The starting design is a 70-residue minibinder that lays its first helix across the Nudix hydrolase NudL from Actinomycetota. The structures are computed, and so are the verdicts on binding, which come from the predicted interfaces rather than from measurement.

Target sequence: MLVPLYVQDGRLHAVFTKRGEDLRRHPGEISFPGGRQDDDESDLRLTALREAEEEIGLPREAVQLVGALQPTPTIATNYAVYPFVGLIDPGRQWTLSAREVAAVLELSLHDLRAGYQRKRLLRRGVPFRTDVYIVGDHLIWGATARMLSDLLERIHPLLDDEGAG

Starting binder: RRRRRRRRIELLAFLLLKYEEAKRRYKNPRDRRRVVERLIKFVRDEVDPGSDLYREAAEMLRRMMEDVNQ

Near the beginning of the helix, the binder's Arg6, Ile9 and Glu10 gather around the target's Val7. In the middle, the binder's Leu12, Phe14, Leu16 and Leu17 cover a hydrophobic surface formed by the target's strand residues Val66 and Leu87 and helical residues Ile155 and Leu158. Farther along, the binder's Glu20, Glu21 and Arg24 meet the target's Gly67, Ala68, Gln70 and Arg154. Each variant is made from, and compared with, the best design so far, called the template. Mutations are always in the binder and, unless noted, in its first helix.

The first variant is Leu17Glu, at a leucine that rests on the target's Val66 and Ile155. Predicted binding deteriorates, and the binder has no reliable placement. A carboxylate between these aliphatic side chains would probably give up water without finding a polar partner in return.

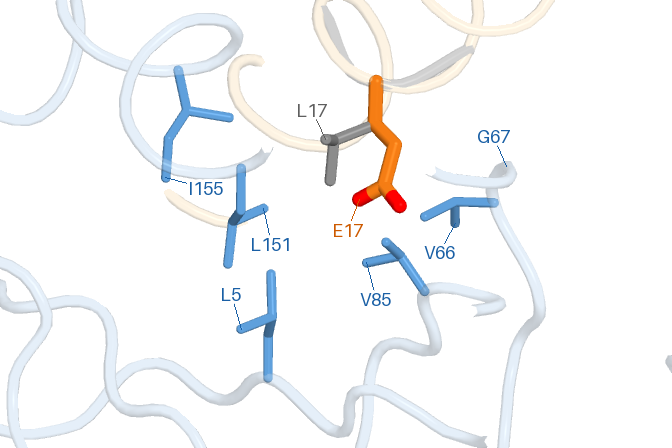
Leu17Glu overlaid near the target's Val66 and Ile155, with the old side chain gray, the new one orange and target residues blue. Throughout, dashed lines are the polar contacts of just the one model drawn; some don't hold up in repeat predictions, and the text doesn't count them.

Ala13Tyr enlarges a residue that only grazes the target's Leu12 and Leu158. When it is applied, contact with the target should weaken. The model settles on no dependable arrangement, so the cause is uncertain, but the space over the alanine may be too shallow for a ring.

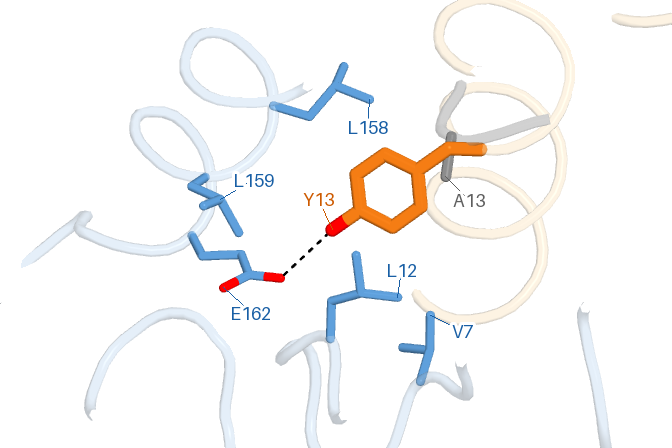
Ala13Tyr with the target's Val7, Leu12 and Leu158.

Leu16Tyr replaces a leucine lying against the target's Leu158. Relative to the template, it is likely to be detrimental to binding. The docking becomes uncertain, perhaps because a flat phenol fits this aliphatic contact less well than a branched hydrocarbon does.

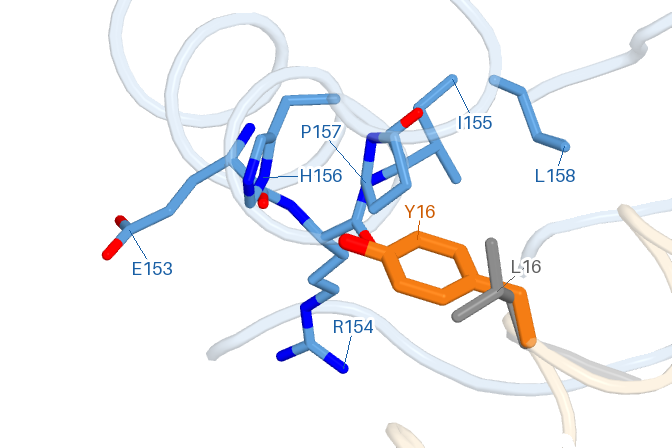
Leu16Tyr overlaid near the target's Ile155, Pro157 and Leu158.

Arg5Met/Arg6Gln/Glu21Pro alters both ends of the interface. Arg5 brushes the target's Gly10 and Gly165, Arg6 leans on its Val7 and Pro90, and Glu21 lies over its Gly67 and Ala68. The predicted direction for binding is downward, with no trustworthy complex to inspect. Proline lacks the amide hydrogen that a helix needs and is a natural suspect, although the three effects cannot be separated.

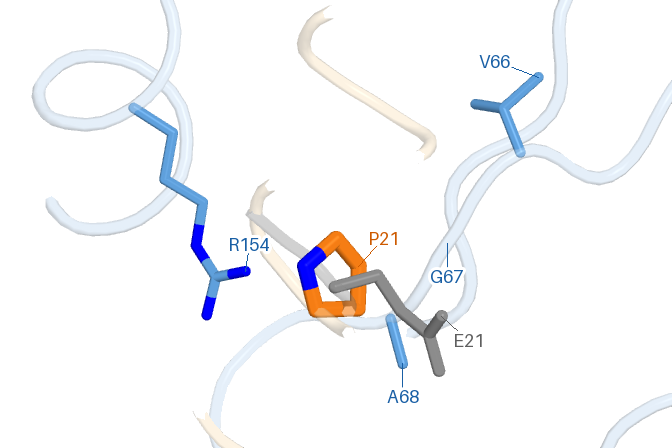
Glu21Pro overlaid near the target's Val66, Gly67 and Ala68.

Glu20Asp shortens an acidic side chain that lies along the target's Arg154. Against the template, computed binding is about equivalent. The binder, however, adopts a different pose, in which Asp20 touches the target's Val7 and hydrogen-bonds to the backbone of its Gly10. The tie therefore says little about aspartate beside Arg154, and the template stays.

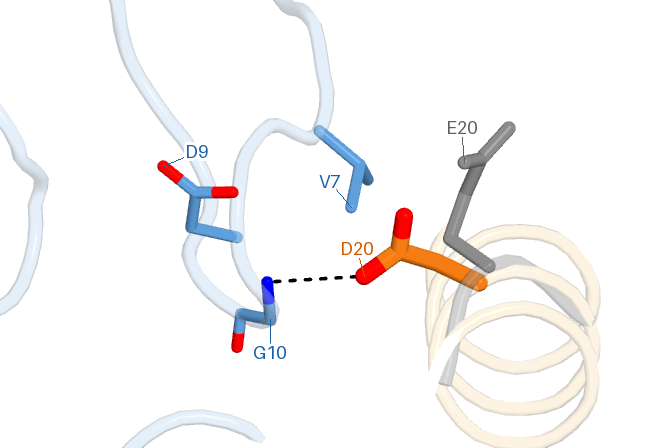
Glu20Asp by the target's Val7, Asp9 and Gly10, with the earlier binder laid onto the new pose.

Ile9Thr changes the residue nestled against the target's Val7, Gly10 and Leu12. With it, the modelled association seems to deteriorate, and the binder's position is left unresolved. Threonine keeps the branch next to the backbone but is smaller and polar, which suggests that this corner needs hydrocarbon surface.

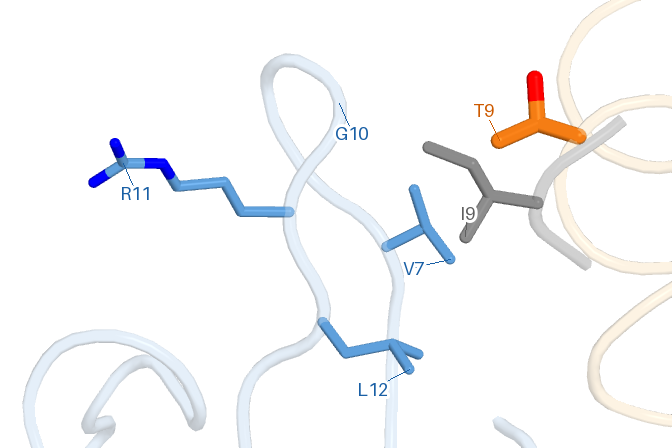
Ile9Thr overlaid near the target's Val7, Gly10 and Leu12.

Ile9Leu offers the same three target residues an isomer of the original side chain. Predicted binding improves greatly. Leu9 keeps the target's Val7 and Gly10 and exchanges its Leu12 for Arg11. Elsewhere, the binder's Leu17 gains the target's Arg154, while the binder's Glu10 leaves Val7. Leucine branches farther from the backbone and favors a helix more than isoleucine does, so it may seat this segment better while remaining nonpolar. This variant becomes the template.

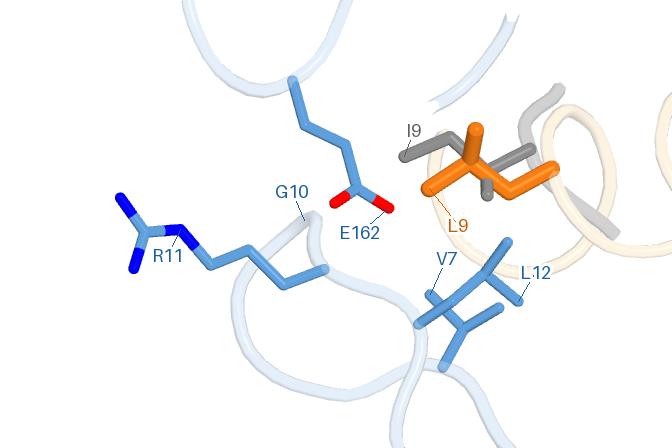
Ile9Leu among the target's Val7, Gly10, Arg11 and Leu12.

Lys18Gln removes the charge from a side chain resting on the target's Val66. When it is applied, binding is expected to weaken. Gln18 donates or accepts a hydrogen bond at the backbone of Val66, but the binder's Arg6 loses the target's Pro90 and its Arg24 no longer lies against Arg154. In this setting the new bond apparently fails to repay the packing lost at both ends.

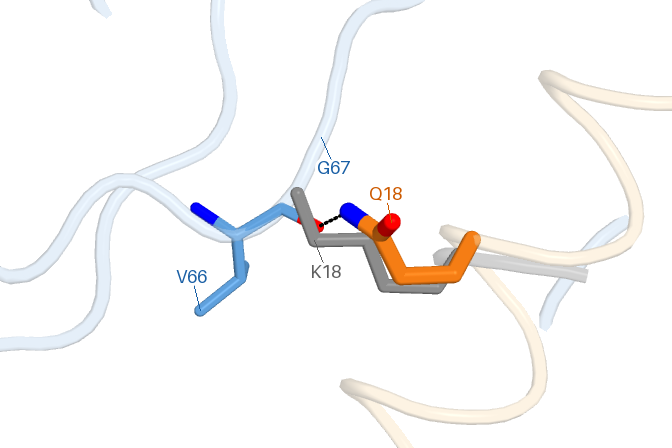
Lys18Gln beside the target's Val66 and Gly67.

Glu20Tyr puts an aromatic ring in place of the acid touching the target's Arg154. It is likely to be detrimental to binding relative to the template. Tyr20 still lies on Arg154, but the binder's Arg24 loses that contact. Removing the acid may also leave the two neighboring arginines with less charge compensation.

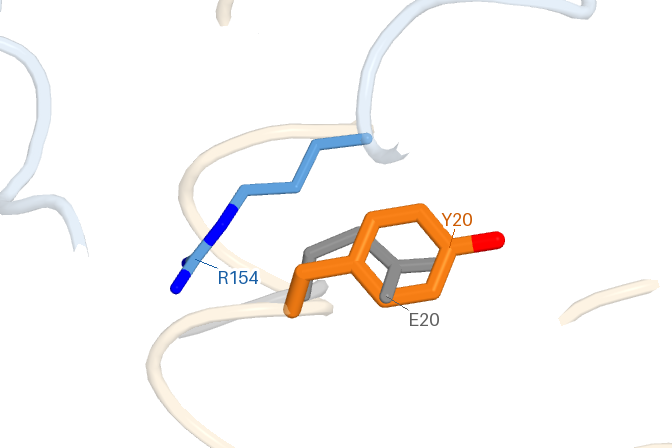
Glu20Tyr beside the target's Arg154.

Arg6Lys/Leu16Arg/Glu66Asp combines three changes. In the template, Arg6 touches the target's Val7 and Pro90 and forms a salt bridge with its Asp89, while Leu16 covers its Pro157 and Leu158. The binder's Glu66, in the third helix, has no persistent partner on the target. Computed binding falls steeply, and no credible pose emerges. Two substitutions are conservative, so suspicion falls on the charge introduced at position 16.

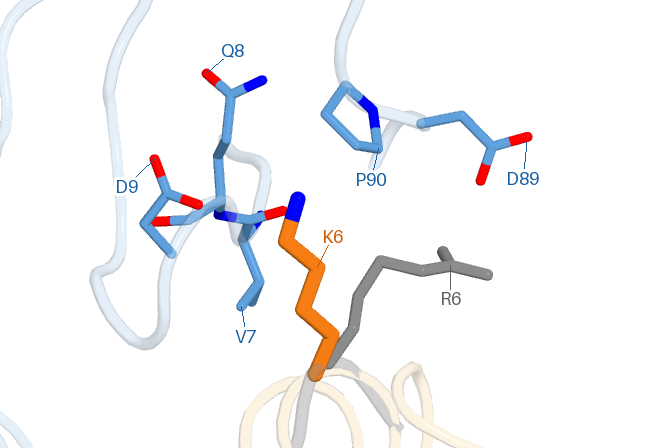
Arg6Lys overlaid near the target's Val7, Asp89 and Pro90.

Leu16Arg alone tests the leucine over the target's Pro157 and Leu158. Compared with the template, predicted binding is far weaker, again without a well-defined complex. This mutation is thus enough to account for the preceding result. Together with the tyrosine variant, it suggests that the patch prefers a compact, wholly nonpolar partner.

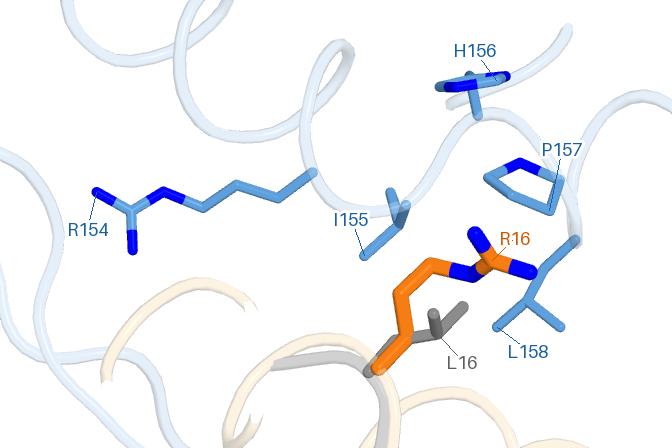
Leu16Arg overlaid near the target's Ile155, Pro157 and Leu158.

Arg6Lys/Phe14Tyr/Arg24Asp spans the binding helix. Arg6 has its contacts with the target's Val7, Asp89 and Pro90, Phe14 rests on the target's Val66, and Arg24 presses against the similarly charged Arg154. With these mutations, the modelled association seems to improve. Lys6 keeps Val7 and the Asp89 salt bridge, though not Pro90, and Tyr14 stays on Val66. Asp24 forms a salt bridge with Arg154 and a hydrogen bond to the target's Gln70. The binder's Glu20 also gains a backbone hydrogen bond to Arg154, and its Glu21 bonds to the backbone of Ala68. Turning repulsion into attraction at position 24 is the most plausible explanation, but no variant isolates it. All three mutations are carried forward.

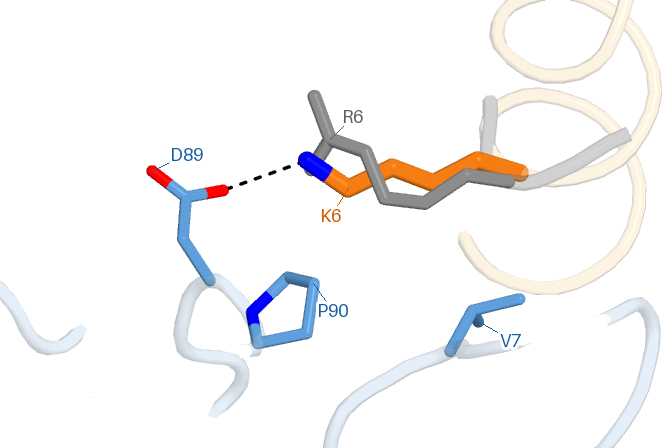
Arg6Lys with the target's Val7, Asp89 and Pro90.

Ala13Phe adds a nonpolar ring where alanine just reaches the target's Leu158. Predicted binding deteriorates sharply. Phe13 does make extensive contact, with the target's Leu5, Leu12, Val85, Leu87, Leu151, Ile155 and Leu158. Yet the binder's Leu17 loses the target's Arg154 and Ile155 and shifts toward Gly67. The ring may act as a wedge that unseats its neighbor. Since tyrosine also fares poorly here, bulk seems a likelier problem than polarity.

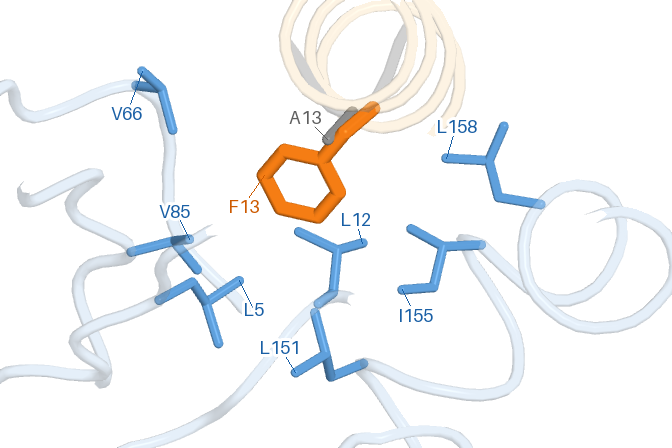
Ala13Phe among the target's Leu5, Leu12, Val85, Leu151, Ile155 and Leu158.

Leu12Val trims the binder's other leucine on the target's Leu158. When it is applied, contact with the target should weaken considerably. Val12 still reaches Leu158, and the binder's Leu9 now touches it too, losing the target's Arg11. The binder's Leu16, however, lets go of both Pro157 and Leu158. The shorter side chain, which is also less suited to a helix, probably changes the seating enough to undo the packing one turn away.

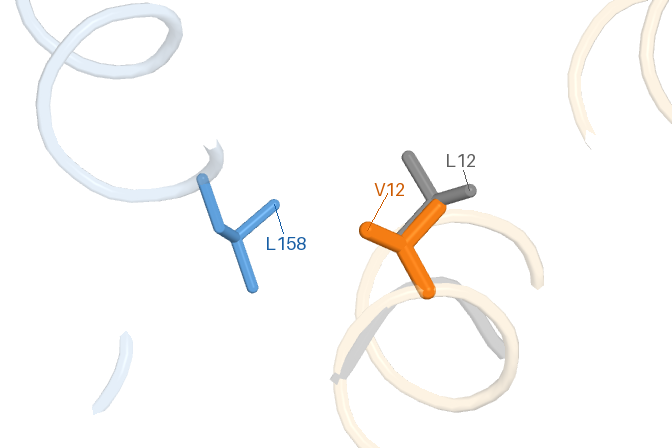
Leu12Val against the target's Leu158.

Lys18Gln returns on the present template, where the lysine still rests on the target's Val66. It is likely to be beneficial for binding. Gln18 makes the same backbone hydrogen bond to Val66 as before, but the earlier losses do not recur, and the binder's Glu21 gains packing on the target's Ala68. The intervening changes at positions 6, 14 and 24 may let the helix accept this bond without sacrificing its other contacts. Gln18 joins the template.

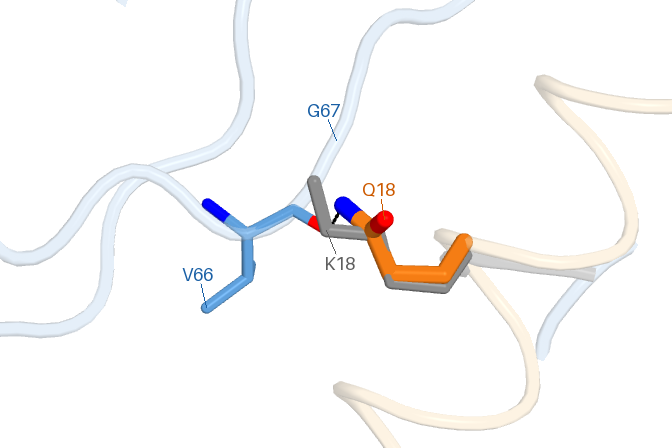
Lys18Gln next to the target's Val66 and Gly67.

Glu21Val replaces a residue that lies over the target's Gly67 and Ala68 and hydrogen-bonds to the Ala68 backbone. The predicted trend in binding is strongly downward. Val21 retains only Gly67. The binder's Tyr14 and Leu17 both leave the target's Val66, with Tyr14 moving to its Gln64 and Leu87, among other rearrangements. Valine has neither the reach nor the polar tip of glutamate, and losing that tether plausibly lets the helix slip along the strand.

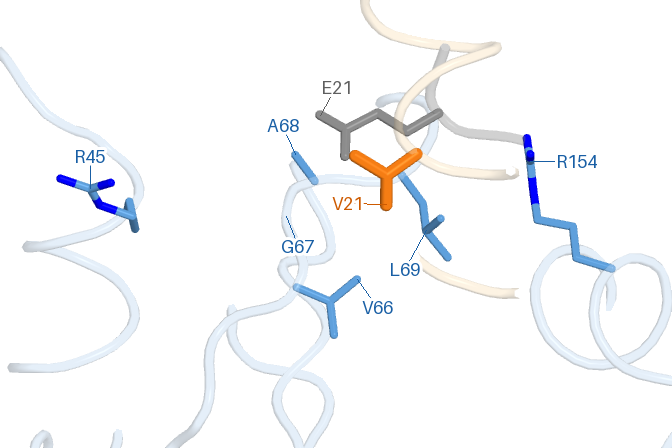
Glu21Val near the target's Val66, Gly67 and Ala68.

Glu20Lys reverses the charge of a residue that meets the target's Arg154 through packing and a backbone hydrogen bond. Against the template, expected binding is far weaker. Both interactions survive, so the contacts do not explain the loss. Electrostatics may, since a positive charge now sits beside the arginine.

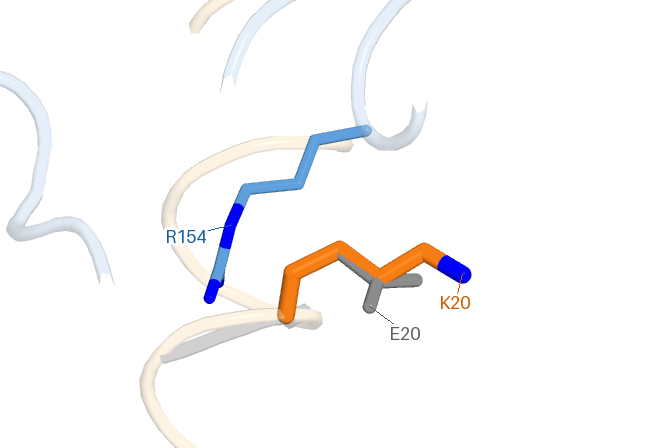
Glu20Lys beside the target's Arg154.

Glu20Tyr revisits that same glutamate on the target's Arg154, now in a template carrying Lys6, Tyr14, Gln18 and Asp24. With it, the modelled association seems to improve. Tyr20 preserves the packing and the backbone hydrogen bond, so no new contact accounts for the gain. One reading is that Asp24 now supplies the countercharge for Arg154, freeing position 20 to offer an aromatic face to the guanidinium group. That would fit the poorer result when position 24 is arginine, although the two backgrounds differ elsewhere too. Tyr20 is kept.

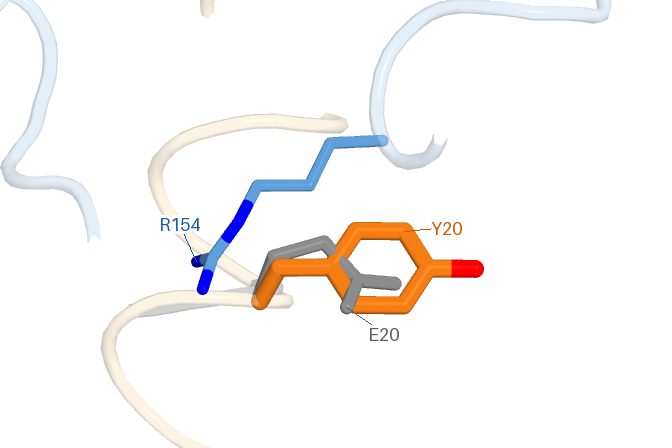
Glu20Tyr alongside the target's Arg154.

The best design overall is therefore Arg6Lys/Ile9Leu/Phe14Tyr/Lys18Gln/Glu20Tyr/Arg24Asp. It is predicted to bind far better than the starting design, and its interface is modelled with confidence.

Final binder: RRRRRKRRLELLAYLLLQYYEAKDRYKNPRDRRRVVERLIKFVRDEVDPGSDLYREAAEMLRRMMEDVNQ

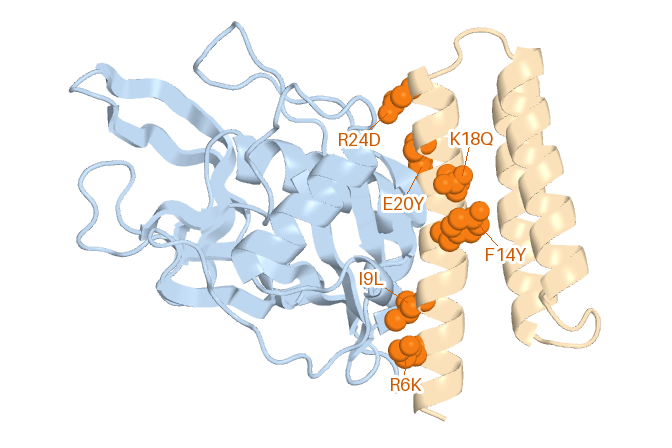
The whole final complex, with the target pale blue, the binder pale orange and the side chains that differ from the start as orange spheres.

For this target, the predictions favor a helix with an aliphatic center and polar anchors at its edges. Leucines at binder positions 9, 12, 16 and 17 carry the center: Leu9 on the target's Val7 and Gly10, Leu12 and Leu16 on its Leu158, and Leu17 among its Val66, Val85, Arg154 and Ile155. Position 13, in their midst, does best as alanine, while position 14 accommodates an aromatic ring on Val66. At one end, the binder's Lys6 and Arg8 pair with the target's Asp89 and Asp161. Along the target's strand, Gln18 and Glu21 supply hydrogen bonds to the backbone of Val66 and Ala68. At the other end, the target's Arg154 is best served by an acid at position 24 together with tyrosine at position 20.

The predictions disfavor charged, polar or shortened replacements for the central leucines, rings at position 13, valine at position 21 and positive charge beside the target's Arg154. They favor Gln18 and Tyr20 only in backgrounds that already include Lys6, Tyr14 and Asp24, so these edge residues are best chosen together with the rest of the helix.